The target was the sugar diacid utilization regulator SdaR from Enterobacterales.

Target sequence: MIEVGSKVQPQRQIYYFREMAMLCLFRVLEDSYMVNFFINNVRQLLEHDSGEVLLDTLSSFIANNAEPGKTSLLLGIHRNTLTYRLQQIKKHIQLDPMVFTDLTQLAVSVHCYRRLNPRQSEWIDSLS

Starting minibinder sequence: HNETPKEKEDARIIAIMEEKFANLLVQAAIILMEIPTDLKEAEALFKKFERDTNEFKEKAKDEPEGDKHIKIANRVMDLVEEKLRKAQ

All structures and effects on binding described here were computed predictions, and none was measured in a laboratory.

The first trial introduced I30L into the starting design, which served as the initial baseline. Binder Ile30, in helix 1, rested against target Phe100 and Thr104. The calculation was indifferent to the mutation, and the baseline was kept. Leu30 touched only Phe100, while binder Phe21 reached target Leu29 and binder Leu25 met target Leu25. These hydrophobic gains may have offset the lost contact.

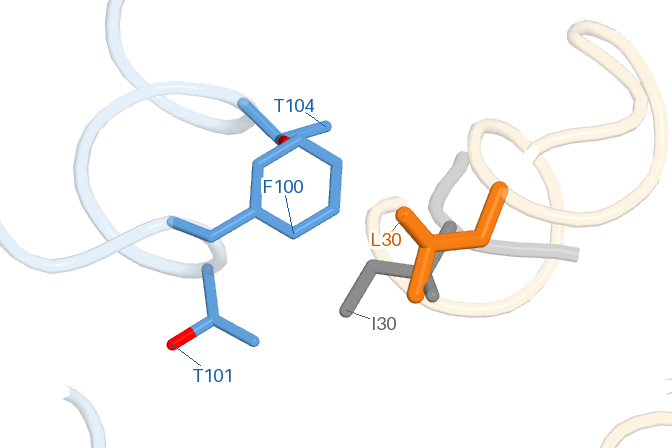
I30L with target Phe100, Thr101 and Thr104, showing the old side chain in gray, the new one in orange and target residues in blue. Only one of the repeated predictions is pictured each time, with dashes for its possible hydrogen bonds; only those that persist from model to model count as bonds in the text.

K83E reversed the charge of binder Lys83, a helix 3 residue with no consistent target contact. The mutation was favored by the calculation and entered the baseline. Glu83 also lacked a steady partner, but binder Leu25 gained contact with target Met34 and binder Leu79 with target Val28, while binder Ile35 left target Phe100. A longer-range electrostatic effect was possible, although no direct contact explained the result.

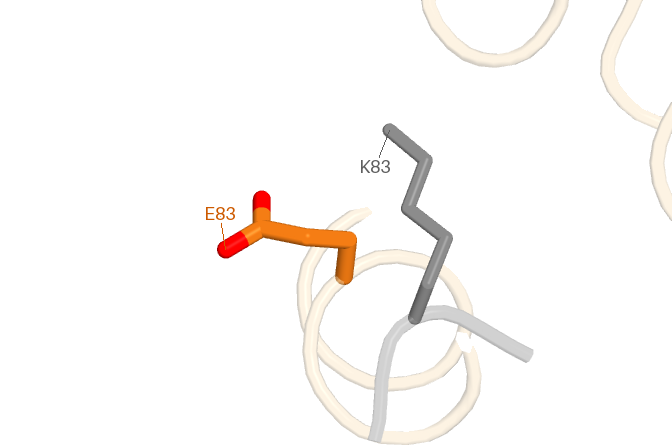
K83E, with no target residue near enough to be drawn.

In helix 1, V26N replaced a binder valine that lay against target Thr104 and Gln105. The calculation strongly disfavored it, and Val26 was retained. No reliable binding arrangement was predicted, so new contacts could not be assigned. The site probably required a compact nonpolar group, since burying an amide is costly unless its hydrogen bonds are satisfied.

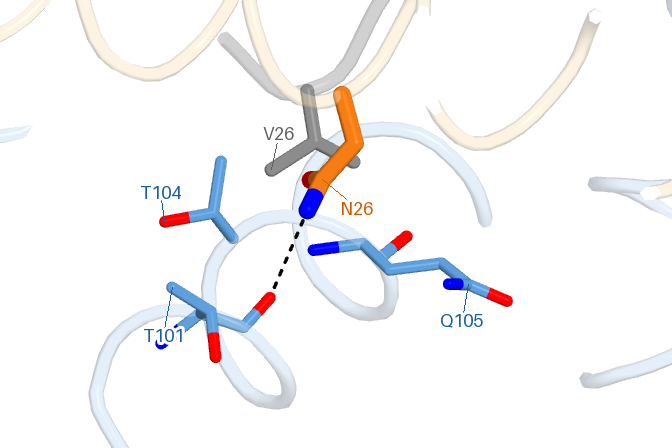
V26N with target Thr101, Thr104 and Gln105.

The next trial, E41D, shortened binder Glu41 in helix 2, which touched target Ile2 and hydrogen-bonded to its backbone. The mutation was neither favored nor disfavored and was not carried forward. Asp41 made no persistent contact, suggesting that this link to the target's N-terminus contributed little to predicted binding.

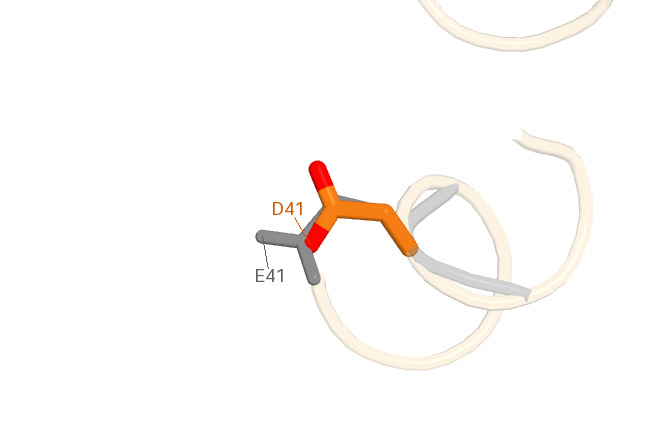
E41D, with the old binder laid onto the new pose and no target residue close enough to be drawn.

R75W placed a tryptophan in helix 3, where binder Arg75 had only grazed target Val28. This variant was strongly disfavored and set aside. The binder could no longer be positioned on the target with confidence. One interpretation was that a rigid indole could not fit where the flexible, charged arginine had lain.

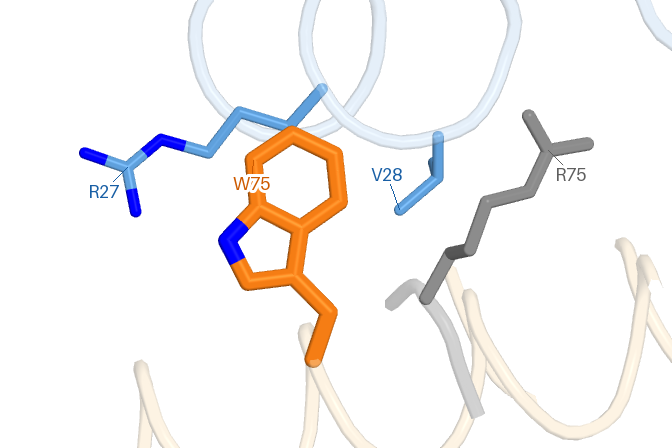
R75W beside target Arg27 and Val28.

Binder Leu25, in helix 1, contacted target Leu29, Met34 and Phe38, and L25I exchanged it for its isomer. The calculation favored the exchange, which joined K83E in the baseline. Ile25 kept the contacts with Leu29 and Phe38. Farther along the binder, Met33 left target Phe17 and gained a backbone hydrogen bond to target Arg18, while Ile35 reached target Phe17 and Pro36 reached target Ile14. Branching nearer the backbone may have seated the helix better on this hydrophobic surface.

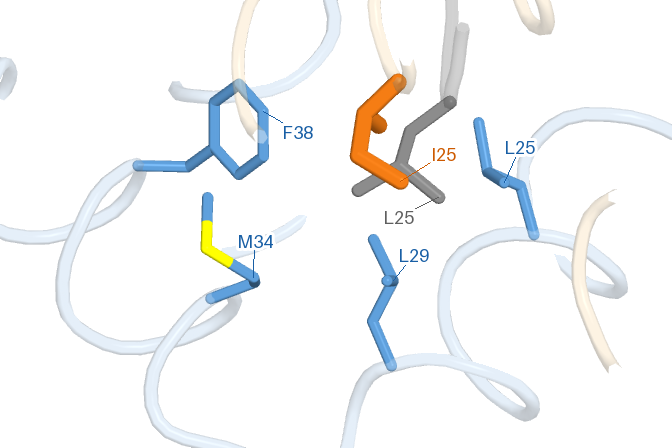
Binder mutation L25I among target Leu25, Leu29, Met34 and Phe38.

L32W enlarged binder Leu32, a helix 1 residue that sat against target Ala21. It was heavily disfavored by the calculation, so the leucine stayed. Trp32 touched target Ala21, Cys24 and Leu25, but the binder shifted. Binder Phe21 and His69 gained contacts, whereas those with target Phe17 and Met22 made by binder Ile35 and Ala29 were lost, as was the hydrogen bond to target Arg18. The ring probably made room for itself by displacing the helix.

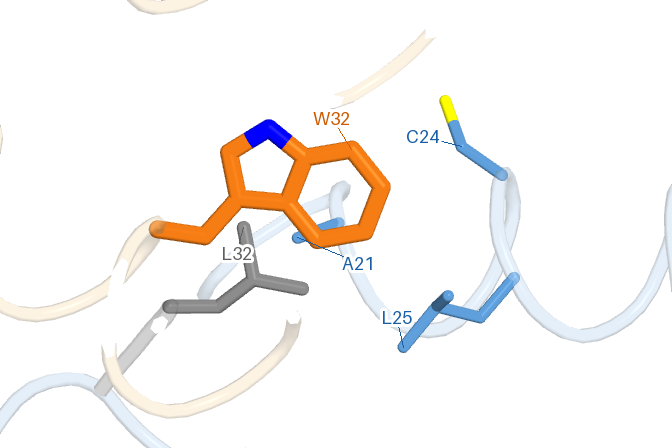
L32W with target Ala21, Cys24 and Leu25.

E65H altered a binder loop, where Glu65 had no regular partner on the target. The calculation showed no clear preference, leaving the baseline unchanged. His65 likewise formed no lasting contact, and the negative charge at this position appeared dispensable.

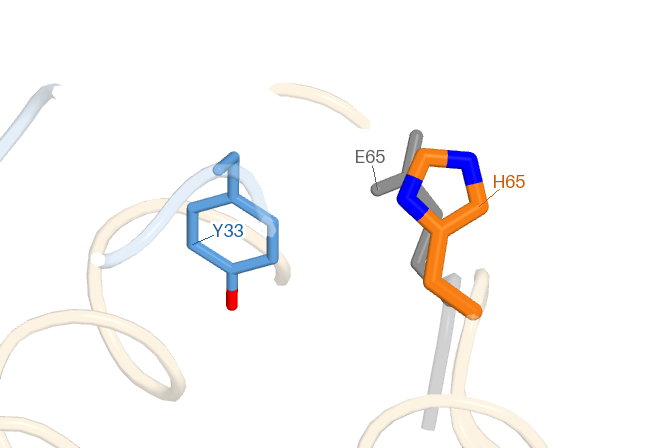
E65H shown with target Tyr33.

Near the end of helix 3, K86W replaced binder Lys86, which was not steadily engaged with the target. The outcome was essentially neutral, and the lysine was kept. Trp86 found no stable contact either, so its bulk was presumably tolerated because it lay outside the packed interface.

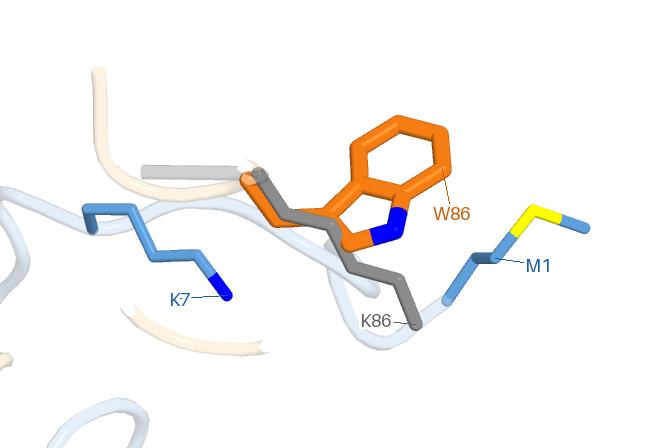
K86W shown with target Met1 and Lys7.

Binder Glu18, in helix 1, lightly brushed target Tyr33, Met34 and Phe37 before the E18V trial. The calculation placed the variant about level with the baseline, and it was not adopted. Val18 lay more firmly against the same three residues. Added nonpolar contact at this edge of the interface apparently brought no net benefit.

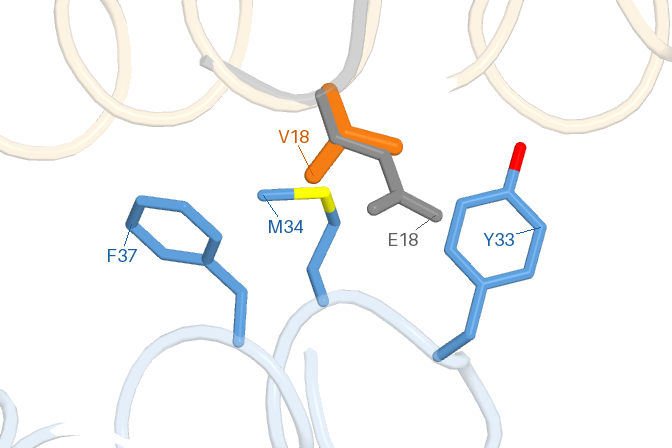
E18V with target Tyr33, Met34 and Phe37.

K68W substituted binder Lys68 in helix 3, which had marginal contact with target Tyr33. The mutation was disfavored by a wide margin and was dropped. Trp68 spread over target Asp31, Ser32 and Tyr33, but binder Pro36 parted from target Ile14 and Phe17, and the hydrogen bond to target Arg18 disappeared. Covering a polar patch with an indole, while removing a positive charge near Asp31, may have cost more than the new packing returned.

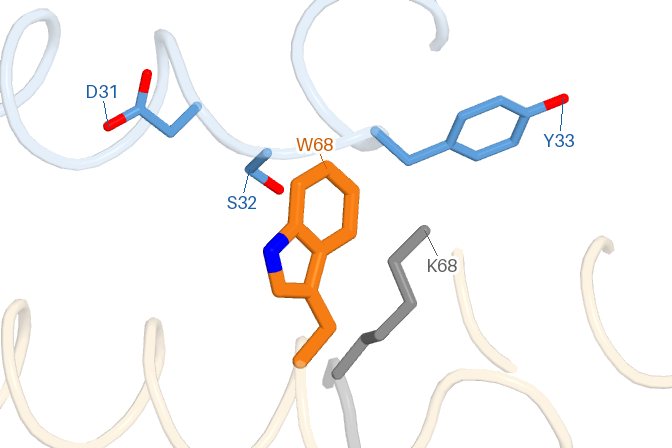
K68W beside target Asp31, Ser32 and Tyr33.

In the E19L trial, leucine took the place of binder Glu19, a helix 1 residue that just reached target Phe37. The calculation strongly disfavored this variant, and the baseline stood. Leu19 settled against Phe37, while binder Pro36 and Thr37 lost target Ile14 and the hydrogen bond to target Arg18 was absent. Closer packing at one end of the helix may have loosened the other, although the contacts did not clearly account for so large an effect.

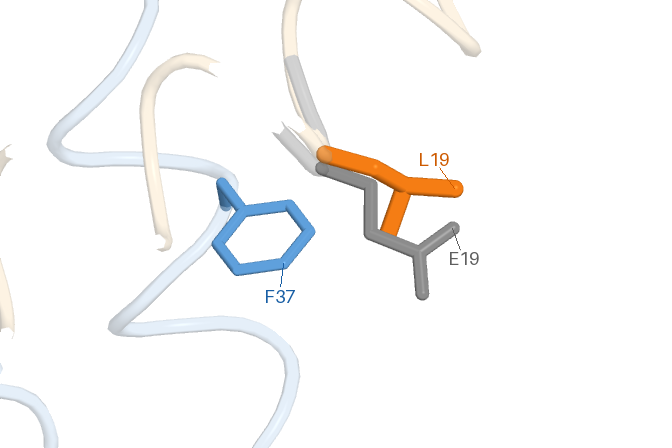
E19L next to target Phe37.

F21W enlarged the aromatic ring of binder Phe21, which leaned on target Met34 from helix 1. The mutation was disfavored and was not retained. Trp21 still touched Met34, and binder Glu19 gained contact with target Phe37. The hydrogen bond to target Arg18 was lost, along with the contacts of binder Ile35 with target Phe17 and binder Pro36 with target Ile14. The larger ring found no additional partner and may have crowded the site.

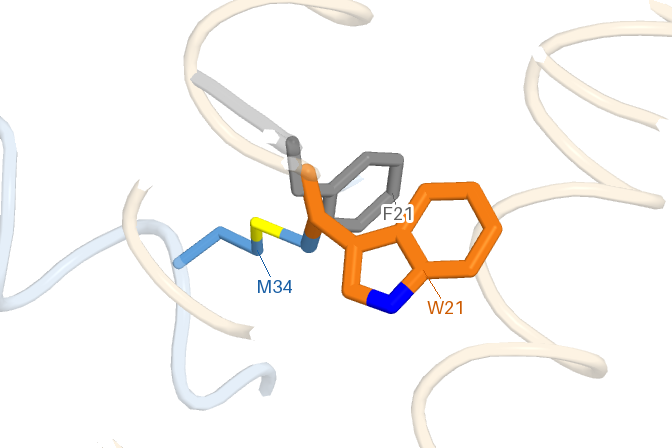
F21W next to target Met34.

M33F changed binder Met33, late in helix 1, which lay against target Arg18 and made the backbone hydrogen bond to it. Phenylalanine was strongly disfavored by the calculation, and methionine remained. Phe33 touched target Arg18 and Met22 without that bond, while binder Ala29, Ile35 and Pro36 lost target Met22, Phe17 and Ile14, respectively. A flexible methionine probably followed this surface better than a flat, rigid ring.

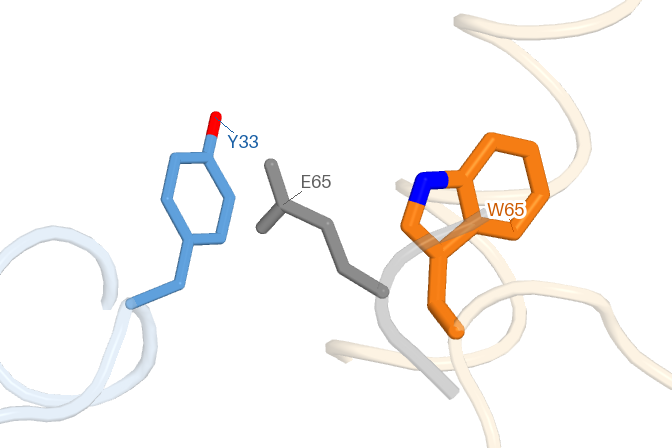
M33F with target Arg18, Met22 and Thr104.

F21L put a smaller, aliphatic side chain at binder Phe21, whose partner was target Met34. The calculation favored it, and it became part of the baseline alongside L25I and K83E. Leu21 preserved the Met34 contact, although binder Ala29 lost target Met22, binder Ile35 lost target Phe17, and the hydrogen bond to target Arg18 disappeared. The contacts alone did not explain the gain, but the order of leucine, phenylalanine and tryptophan suggested that less bulk fitted better. Loss of the Arg18 bond was also unlikely to explain the earlier setbacks by itself.

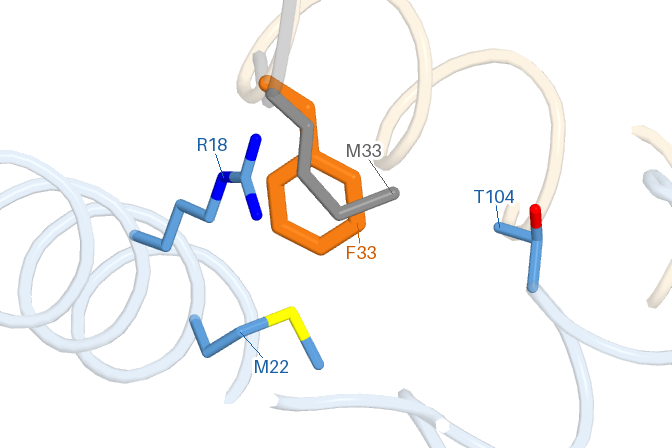
F21L with target Tyr33 and Met34.

E18W replaced binder Glu18, which in this baseline contacted target Tyr33 and Met34. The variant was sharply disfavored and was discarded. Trp18 touched the same pair, but binder His69 lost both its packing and its hydrogen bond with Tyr33. Because valine had been tolerated here on an earlier baseline, the likelier cause was the indole disturbing that neighboring interaction, rather than removal of the charge.

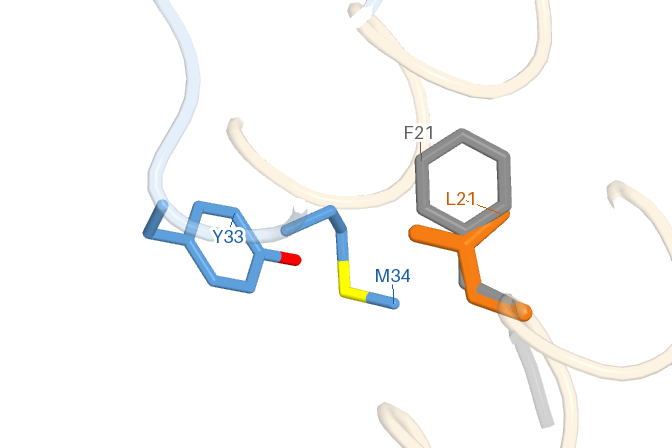
E18W with target Tyr33, Met34 and Phe37.

I72E introduced a carboxylate at binder Ile72, a helix 3 residue in contact with target Ser32, Tyr33 and Met34. This mutation was favored by the calculation and carried forward. Glu72 hydrogen-bonded to Ser32 and stayed against Tyr33. Binder Leu32 gained target Cys24 and Leu25, and binder Glu83 also reached Cys24, while binder Glu18 left Tyr33. The hydroxyl of Ser32, in a target loop, was probably better served by a hydrogen-bond acceptor than by a hydrocarbon.

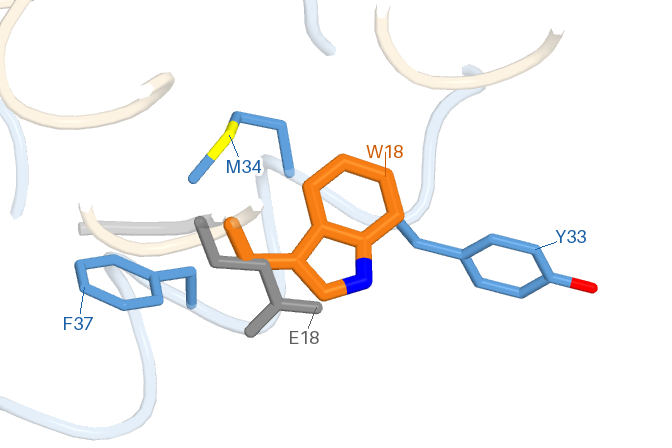
I72E among target Val28, Leu29, Ser32, Tyr33 and Met34.

The best design overall combined F21L, L25I, I72E and K83E. The calculation strongly favored it over the starting design and predicted its interface with confidence.

Final minibinder sequence: HNETPKEKEDARIIAIMEEKLANLIVQAAIILMEIPTDLKEAEALFKKFERDTNEFKEKAKDEPEGDKHIKEANRVMDLVEEELRKAQ

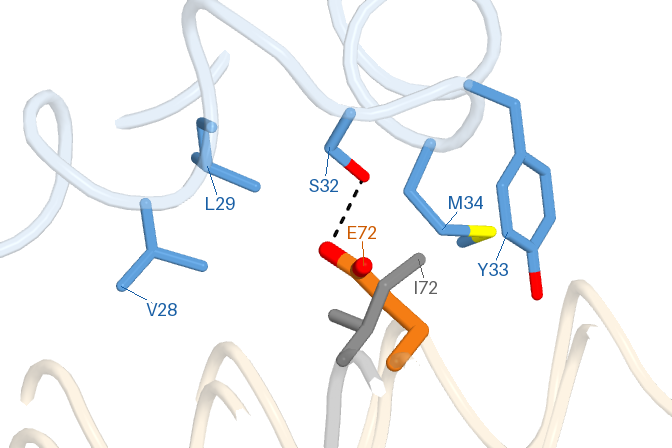
I72E in close-up with target Val28, Leu29, Ser32, Tyr33 and Met34.



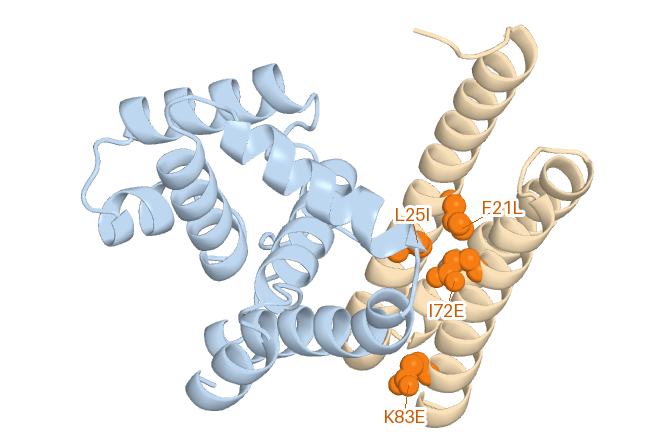
The whole final complex, with the target in pale blue, the binder in pale orange and side chains that differ from the start as orange spheres.

Taken together, the predictions favored a binder whose helix 1 presented small to medium nonpolar side chains to the target's helices. Binder Leu21, Ala22 and Ile25 covered the patch formed by target Leu25, Leu29, Met34, Phe37 and Phe38. Binder Val26 and Ile30 together met target Phe100, Thr104 and Gln105, with leucine also tolerated at position 30. Binder Leu32 lay against target Ala21, Cys24 and Leu25, and the flexible binder Met33 against target Phe17, Ala21, Met22 and Phe100.

On helix 3, the favored pattern was more polar. Binder His69 hydrogen-bonded to target Tyr33, which binder Lys68 also touched, while binder Glu72 bonded to target Ser32 and binder Arg75 to the backbone of target Val28. Binder Leu79 supplied hydrophobic packing, and in the final model binder Glu83 formed a salt bridge with target Arg27.

The predictions argued against asparagine at binder position 26, leucine at 19, phenylalanine at 33, and tryptophan at 18, 21, 32, 68 or 75. A side chain that touched more of the target was often disfavored, and predicted binding improved instead with aliphatic residues of suitable shape at the center and matched polar partners along the edge.